# Variants of an antibody Fv designed against a DUF2007 domain-containing protein

Target, a DUF2007 domain-containing protein from Cyanobacteriota (residues unprefixed): MSERVYYNPRMPLAVYRELAAHLQLLDGVSVRLLPQTCSHFDYGLSQIAGIAVAVPPTLDRDAQARCEEILEHYGLQHGGWQC

Starting Fv (heavy chain H:, light chain L:, each numbered sequentially): VH: EVQLVESGGGLVQPGGSLRLSCAASGFNFSLTYMNWVRQAPGKGLEWVGEILTALNDYTTHYAESVKGRFTISRDDSKNSLYLQMNSLKTEDTAVYYCARILRRLLFPPSPHYGMDPWGQGTTVTVSS VL: DIVMTQTPLSLSVTPGQPASISCKSSQSLVNSQGSNALNWVLQKPGQSPQRLIYEASYRDSGVPDRFSGSGSGTDFTLKISRVEAEDVGVYYCMQLLGLITFGQGTKLEIK

Predicted starting complex, target first:
């Protein structure tokens, strides 16, 4: 099992929550939002330091690709992912 | 127009090395899983390996027959796929194809699920 | 690995007659989305392989309607209702559920 962290500094918390909800519909996929620990707040920057996604090795190739499609959909709308 | 063009095939002695290239155009290469498939003379199709995308840390998988000897890599900035073949054996003699895999089931209207397109192939001959 | 078994391995067919090719997998090809992870591929003489059927039963663009795919789970069939001279070549089933594997191929010839 591998966990990957995806970060988008422009993505709002509400969008991260929507993304996490979509990913969790996939059986065996676990997700956690990583809070930003910055001491000041900027409306142009996300309150989230990233989303950690763990995909079980038993997931079939189509489910793995669906996970990537969901990530692509949200990332492209907000300038892309930093890995 | 979607296109895959393989190159780098040739004659090599057993134990030698060869690097194949595949130039892609007409689609978003960086978002696409890529594969190598080979066909020995007079034989069927044999999957060689795959490389996934940056979102999957470019994870690779190989057929047992080539594991440890072949390495797949890609350069998304050049729309290029590579196959490094080391410790070549006579049974590696084949036409080598690169091929795209489409798995876009979540966001229609793409009905294209599977391996499409295939390149023209490049011939590797491993002989004394 | 998922083993794909094709029968027959060779067909000789009179033009205008039907042909049928069977493909069986060692385990179910139904993915987590309920679709069959199976393609049918044709390699015409001297050409690269080309996809004919995706998701077991859907024809690719430009494939004549005399080709049809059916089946689910472990048993799949490709049918050609009326074989034409241009249909000669080797037909492969292939699975995409796991690490890709191909059937042995079925060579179609005209008598």
């Amino acid at each position: 099992m591998s966990e990957r962290v995806y970060y988008n500094p422009r993505m709002p918390l509400a969008v991260y929550r929507e993304l996490a909800a979509h990913l969790q519909l996939l059986d065996g996929v676990s997700v956690r939002l990583l809070p930003q620990t910055c001491s000041h707040f900027d409306y142009g920057l996300s309150q989230i330091a990233g989303i950690a996604v763990a995909v079980p090795p038993t997931l079939d190739r189509d489910a793995q690709a669906r996970c990537e499609e969901i990530l692509e959909h949200y990332g492209l709308q907000h300038g892309g992912w930093q890995c | 127009e979607v296109q895959l063009v393989e190159s780098g095939g040739g004659l090599v002695q057993p134990g030698g090395s060869l690097r194949l290239s595949c130039a892609a155009s007409g689609f978003n290469f960086s978002l696409t899983y890529m594969n190598w498939v080979r066909q020995a003379p007079g034989k069927g199709l044999e999957w060689v390996g795959e490389i996934l995308t940056a979102l999957n840390d470019y994870t690779t998988h190989y057929a047992e027959s080539v594991k440890g000897r072949f390495t797949i890599s890609r350069d998304d900035s050049k729309n290029s796929l590579y196959l490094q073949m080391n410790s070549l054996k006579t049974e590696d003699t084949a036409v080598y194809y690169c091929a795209r895999i489409l798995r876009r089931l979540l966001f229609p209207p793409s009905p294209h699920y599977g391996m499409d397109p295939w390149g023209q192939g490049t011939t590797v001959t491993v002989s004394s | 690995d998922i083993v794909m078994t094709q029968t027959p391995l060779s067909l000789s067919v009179t033009p205008g007659q039907p042909a049928s090719i069977s493909c069986k997998s060692s385990q179910s090809l139904v993915n987590s989305q309920g679709s069959n992870a199976l393609n049918w591929v044709l390699q015409k003489p001297g050409q690269s392989p080309q996809r004919l059927i995706y998701e077991a039963s859907y024809r690719d663009s430009g494939v004549p309607d005399r080709f049809s795919g059916s089946g689910s789970g472990t048993d799949f069939t490709l049918k050609i209702s009326r074989v034409e001279a241009e249909d000669v070549g080797v037909y492969y089933c292939m699975q995409l559920l796991g690490l890709i594997t191909f059937g042995q191929g079925t060579k179609l010839e005209i008598k």

Every structure and binding outcome described here was predicted by computation, and none was measured.

(1) The first mutant carried H:Leu105Asn in CDR-H3. The starting design, which served as the baseline, had no reliable binding mode from which to read the leucine's contacts. The change was predicted to be neutral and was not kept. The asparagine lay against target Glu69, but an uncharged amide there apparently offered little.

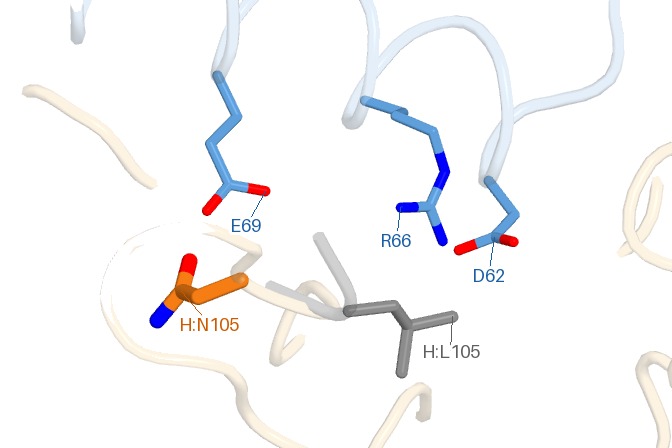
H:Leu105Asn with target Asp62, Arg66 and Glu69; in close-ups the old side chain is gray, the new one orange and target residues blue. Only one of the repeated predictions is pictured each time, with dashes for its possible hydrogen bonds; the text goes by what most predictions agree on, which may be fewer bonds.

(2) H:Leu105Arg replaced the same leucine, whose contacts were undefined. Predicted affinity rose sharply, and this mutant became the baseline. The arginine packed against Glu69 and formed a salt bridge with it. Since asparagine had also reached Glu69, the gain probably came from pairing opposite charges.

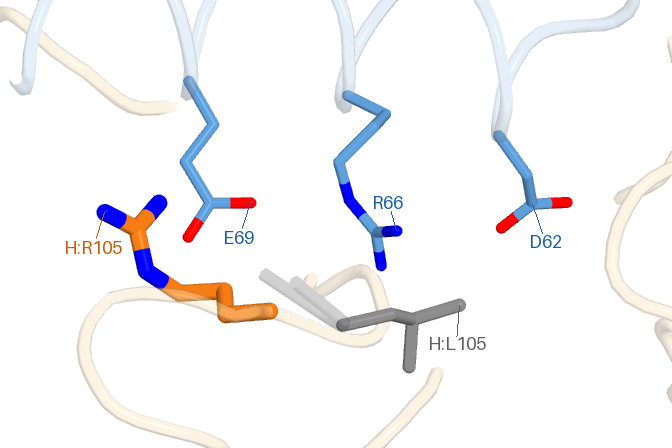
H:Leu105Arg with target Asp62, Arg66 and Glu69.

(3) H:Arg105Trp + H:Leu106Glu altered that arginine and the adjacent leucine, which rested on Arg66 and made a backbone hydrogen bond to Glu69. The pair was predicted to be highly deleterious. The Fv could no longer be placed with confidence. Losing the salt bridge and bringing a carboxylate near Glu69 were both plausible causes.

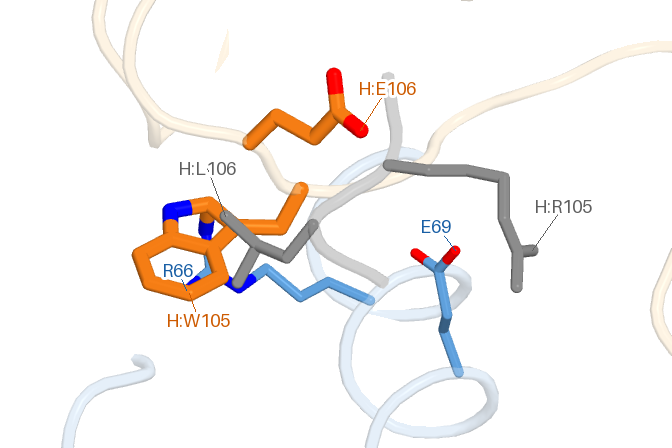
H:Arg105Trp + H:Leu106Glu with target Arg66 and Glu69.

(4) H:Leu31Gly + L:Leu97Phe exchanged a CDR-H1 leucine lying on Glu72 and a CDR-L3 leucine lying on Asp60. Together the changes were predicted to be harmless, and the baseline stood. Glycine only grazed Glu72, while phenylalanine preserved the Asp60 contact. Either both sites were tolerant or opposing effects cancelled.

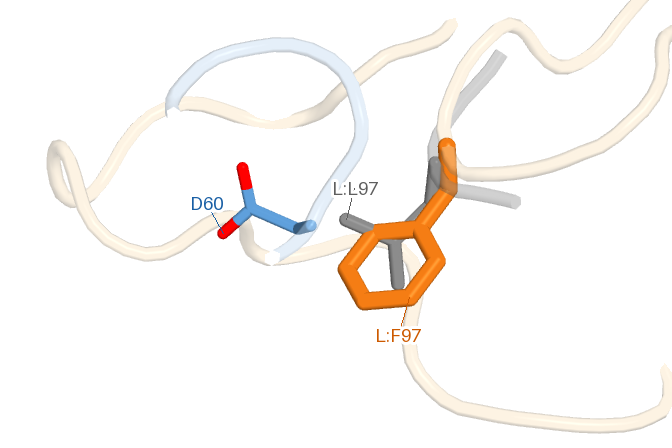
L:Leu97Phe with target Asp60.

(5) L:Asn31His changed a CDR-L1 residue that packed against Asp62 and hydrogen-bonded to it. By the model, this mutant was far less likely to bind. No dependable binding mode emerged, possibly because the larger imidazole could not reproduce the amide's hydrogen-bond geometry.

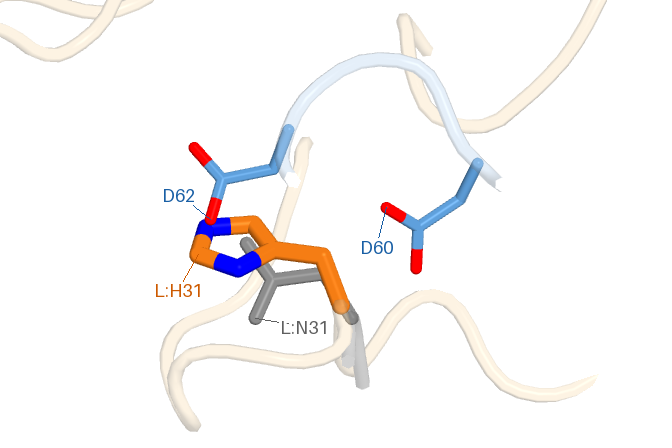
L:Asn31His with target Asp60 and Asp62.

(6) H:Asp57Glu + L:Ser32Tyr involved a CDR-H2 aspartate salt-bridged to Arg4 and a CDR-L1 serine hydrogen-bonded to Asp60 through backbone and side chain. Predicted affinity hardly moved, and neither change was retained. Glutamate kept the bridge and packed against Arg4. Tyrosine kept only the backbone bond but contacted Leu26, Asp60, Asp62, Ala63 and Arg66, and H:Leu55 reached Leu71. The wider packing may merely have offset the lost hydrogen bond.

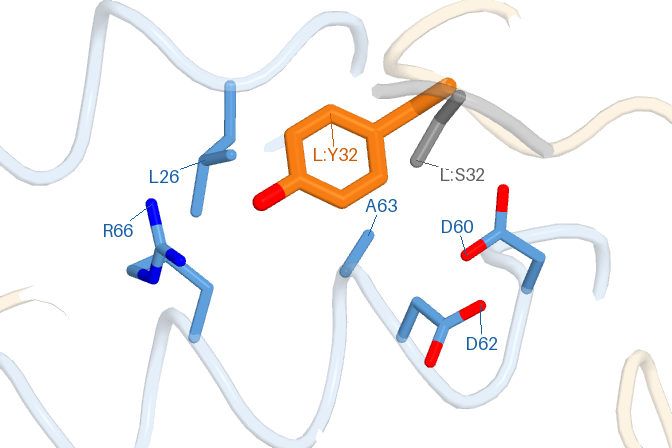
L:Ser32Tyr with target Leu26, Asp60, Asp62, Ala63 and Arg66.

(7) H:Leu31Val shortened the CDR-H1 side chain that rested on Glu72. It was predicted to be beneficial and entered the baseline. Valine touched the same residue, so the contacts did not explain the gain. A compact, β-branched side chain may have suited the loop's conformation.

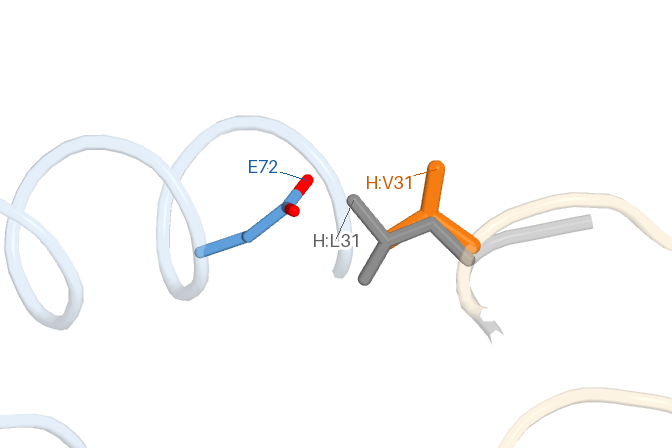
H:Leu31Val with target Glu72.

(8) H:Arg105Leu put the starting residue back in place of the arginine paired with Glu69. This was predicted to destabilize the complex severely. The model no longer settled on a binding mode, even with H:Val31 present, which supported the inference that the salt bridge anchored CDR-H3.

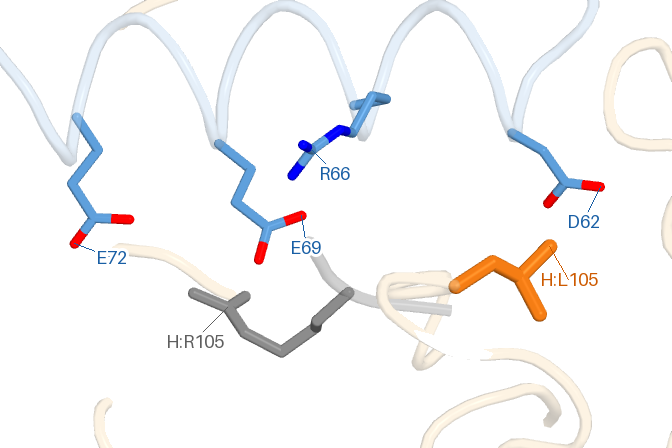
H:Arg105Leu with target Asp62, Arg66, Glu69 and Glu72.

(9) H:Arg103Thr replaced a CDR-H3 arginine that packed against Arg61, Asp62 and Ala65 and formed a salt bridge with Asp62. Predicted affinity fell. Threonine reached only Ala65, and H:Tyr113 lost its hydrogen bond to Asp62. H:Arg104 lost its backbone bond to Arg66, and their positive charges now lay close together. The long cationic side chain probably both engaged Asp62 and kept neighboring residues aligned.

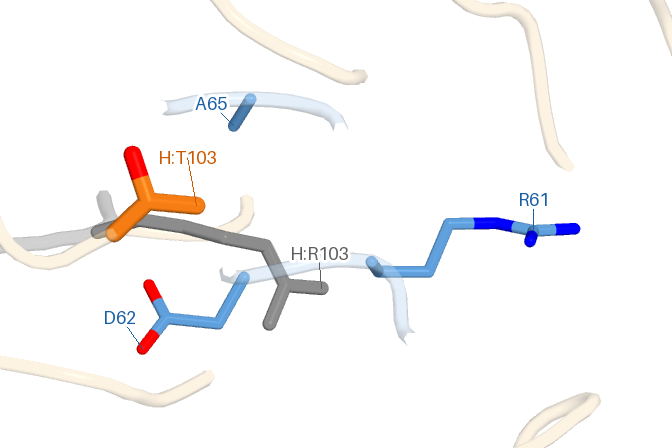
H:Arg103Thr with target Arg61, Asp62 and Ala65.

(10) H:Leu55Gly + H:Thr59Met lay in CDR-H2. The leucine had packed against Tyr6, Glu68 and Glu72 and made a backbone hydrogen bond to Tyr6, whereas the threonine had just brushed Arg4. The combination was predicted to be very harmful. Glycine made only a backbone bond to Arg4, methionine found no lasting partner, and H:Asn56 lost a hydrogen bond to Arg4. Loss of the leucine's packing was a likely cause, although neither change was tested alone.

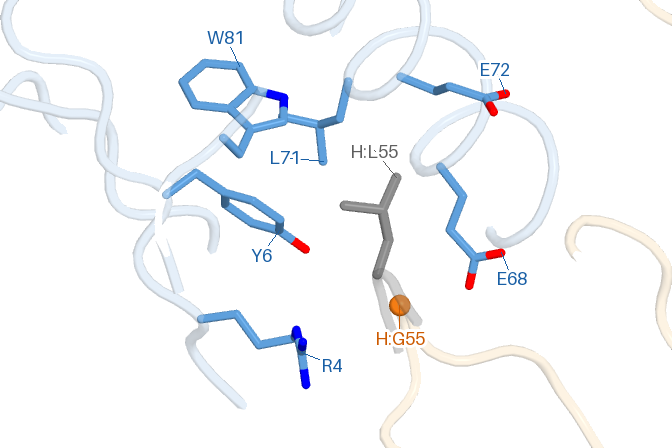
H:Leu55Gly with target Arg4, Tyr6, Glu68, Leu71, Glu72 and Trp81.

(11) H:Arg104Tyr altered a CDR-H3 residue whose one contact was a backbone hydrogen bond to Arg66. Predicted affinity fell steeply, and the position of the Fv became uncertain. A backbone contact alone did not account for this; the aromatic ring may have disturbed the loop, or the positive charge may have complemented the acidic surface nearby.

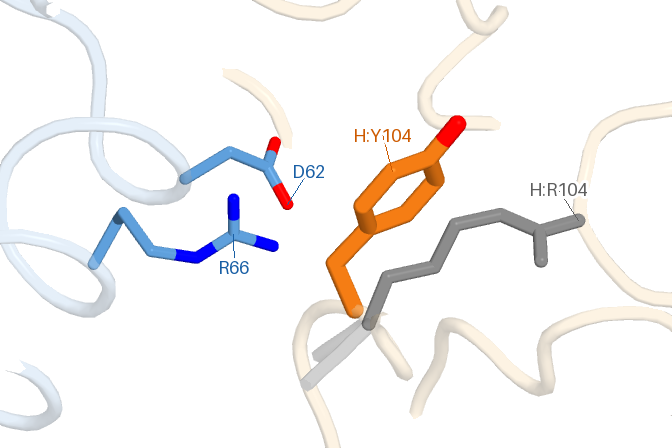
H:Arg104Tyr, superimposed on the baseline pose, with target Asp62 and Arg66.

(12) H:Arg105Phe + L:Ser32Thr changed the arginine bridged to Glu69 and the serine doubly hydrogen-bonded to Asp60. The model rated this mutant much less likely to bind and gave no trustworthy interface. Removal of the arginine could have sufficed, as in mutant 8, so the effect of the threonine remained unknown.

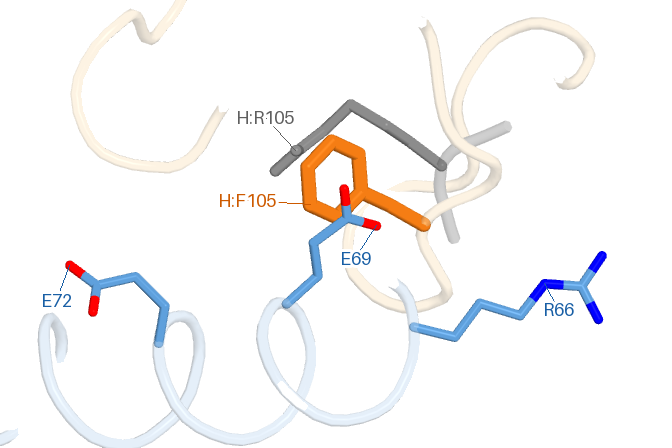
H:Arg105Phe with target Arg66, Glu69 and Glu72.

(13) H:Pro108Ser + L:Ser35Tyr substituted residues in CDR-H3 and CDR-L1, neither of which consistently touched the target. The pair was predicted to stabilize the complex and joined the baseline. The new serine only skimmed Glu69, and the tyrosine Asp62. Nearby, however, H:Phe107 gained packing against His22, and L:Gln33 packed against Asp62 and hydrogen-bonded to its backbone, while H:Arg103 left Ala65. The benefit seemed to come indirectly, through loop adjustment, and could not be assigned to either change.

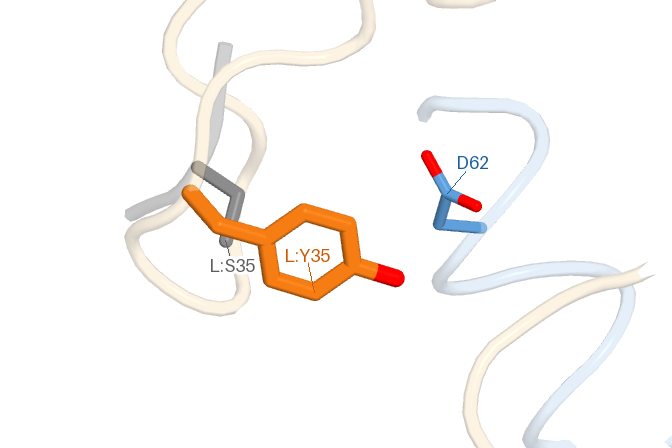
L:Ser35Tyr with target Asp62.

(14) H:Glu50Val replaced the CDR-H2 glutamate that formed a salt bridge with Arg61. The prediction was strongly deleterious, with no well-defined complex remaining. Valine, short and nonpolar, presumably left Arg61 without a countercharge.

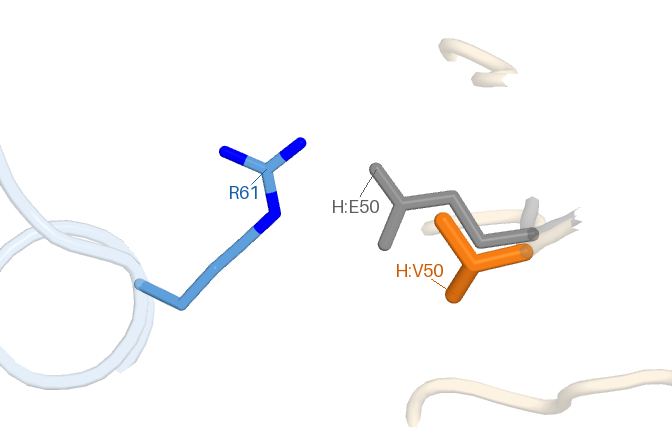
H:Glu50Val, superimposed on the baseline pose, with target Arg61.

(15) In H:Leu106Pro + L:Gln33Asn, the original CDR-H3 leucine had packed against Arg66 and Ile70 and made a backbone hydrogen bond to Glu69. The CDR-L1 glutamine had rested on Asp62 and hydrogen-bonded to its backbone and to Arg66. Predicted affinity dropped sharply. Proline touched Arg66 and Glu69 but lacked the backbone bond, and asparagine kept only the bond to Arg66. H:Arg104 lost its backbone bond to Arg66, and H:Phe107 its backbone bond and packing with Glu69. Proline, rigid and without an amide hydrogen, plausibly distorted the loop, though the shorter asparagine may have contributed.

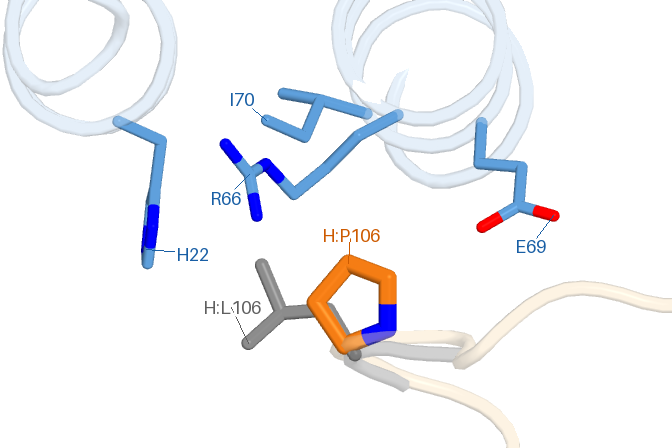
H:Leu106Pro with target His22, Arg66, Glu69 and Ile70.

The best design overall was mutant 13, which differed from the start by H:Leu31Val + H:Leu105Arg + H:Pro108Ser + L:Ser35Tyr. Its interface was modelled with confidence, and it was predicted to be far more likely to bind than the starting Fv.

Final sequence: VH: EVQLVESGGGLVQPGGSLRLSCAASGFNFSVTYMNWVRQAPGKGLEWVGEILTALNDYTTHYAESVKGRFTISRDDSKNSLYLQMNSLKTEDTAVYYCARILRRRLFSPSPHYGMDPWGQGTTVTVSS VL: DIVMTQTPLSLSVTPGQPASISCKSSQSLVNSQGYNALNWVLQKPGQSPQRLIYEASYRDSGVPDRFSGSGSGTDFTLKISRVEAEDVGVYYCMQLLGLITFGQGTKLEIK

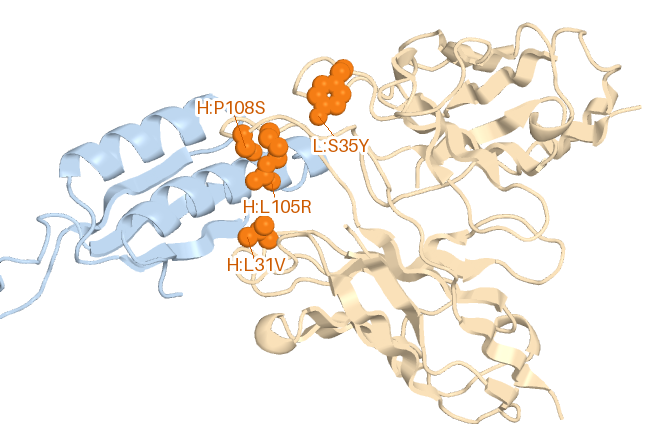
The final complex, with the target pale blue, the Fv pale orange and side chains that differ from the start as orange spheres.

Above all, the predictions favored a binder that matched the target's charges: arginine at H:105 for Glu69, arginine at H:103 for Asp62 and glutamate at H:50 for Arg61. Either acidic residue at H:57 paired with Arg4. They also favored a small amide at L:31 for Asp62, and a stretch of H:Arg104, H:Leu106 and H:Phe107 whose backbone bonded to Arg66 and Glu69 while its two hydrophobic side chains covered Ile70. Valine was preferred to leucine at H:31 beside Glu72, leucine at H:55 appeared to supply important packing around Tyr6, and H:Ser108 and L:Tyr35 were favored as a pair.

The predictions disfavored uncharged replacements at H:50, H:103 and H:105, tyrosine at H:104 and histidine at L:31. Glycine at H:55 and proline or glutamate at H:106 also looked unfavorable, though only in double mutants. Added aromatic bulk at L:32 or L:97, likewise tested only alongside other changes, brought no predicted gain.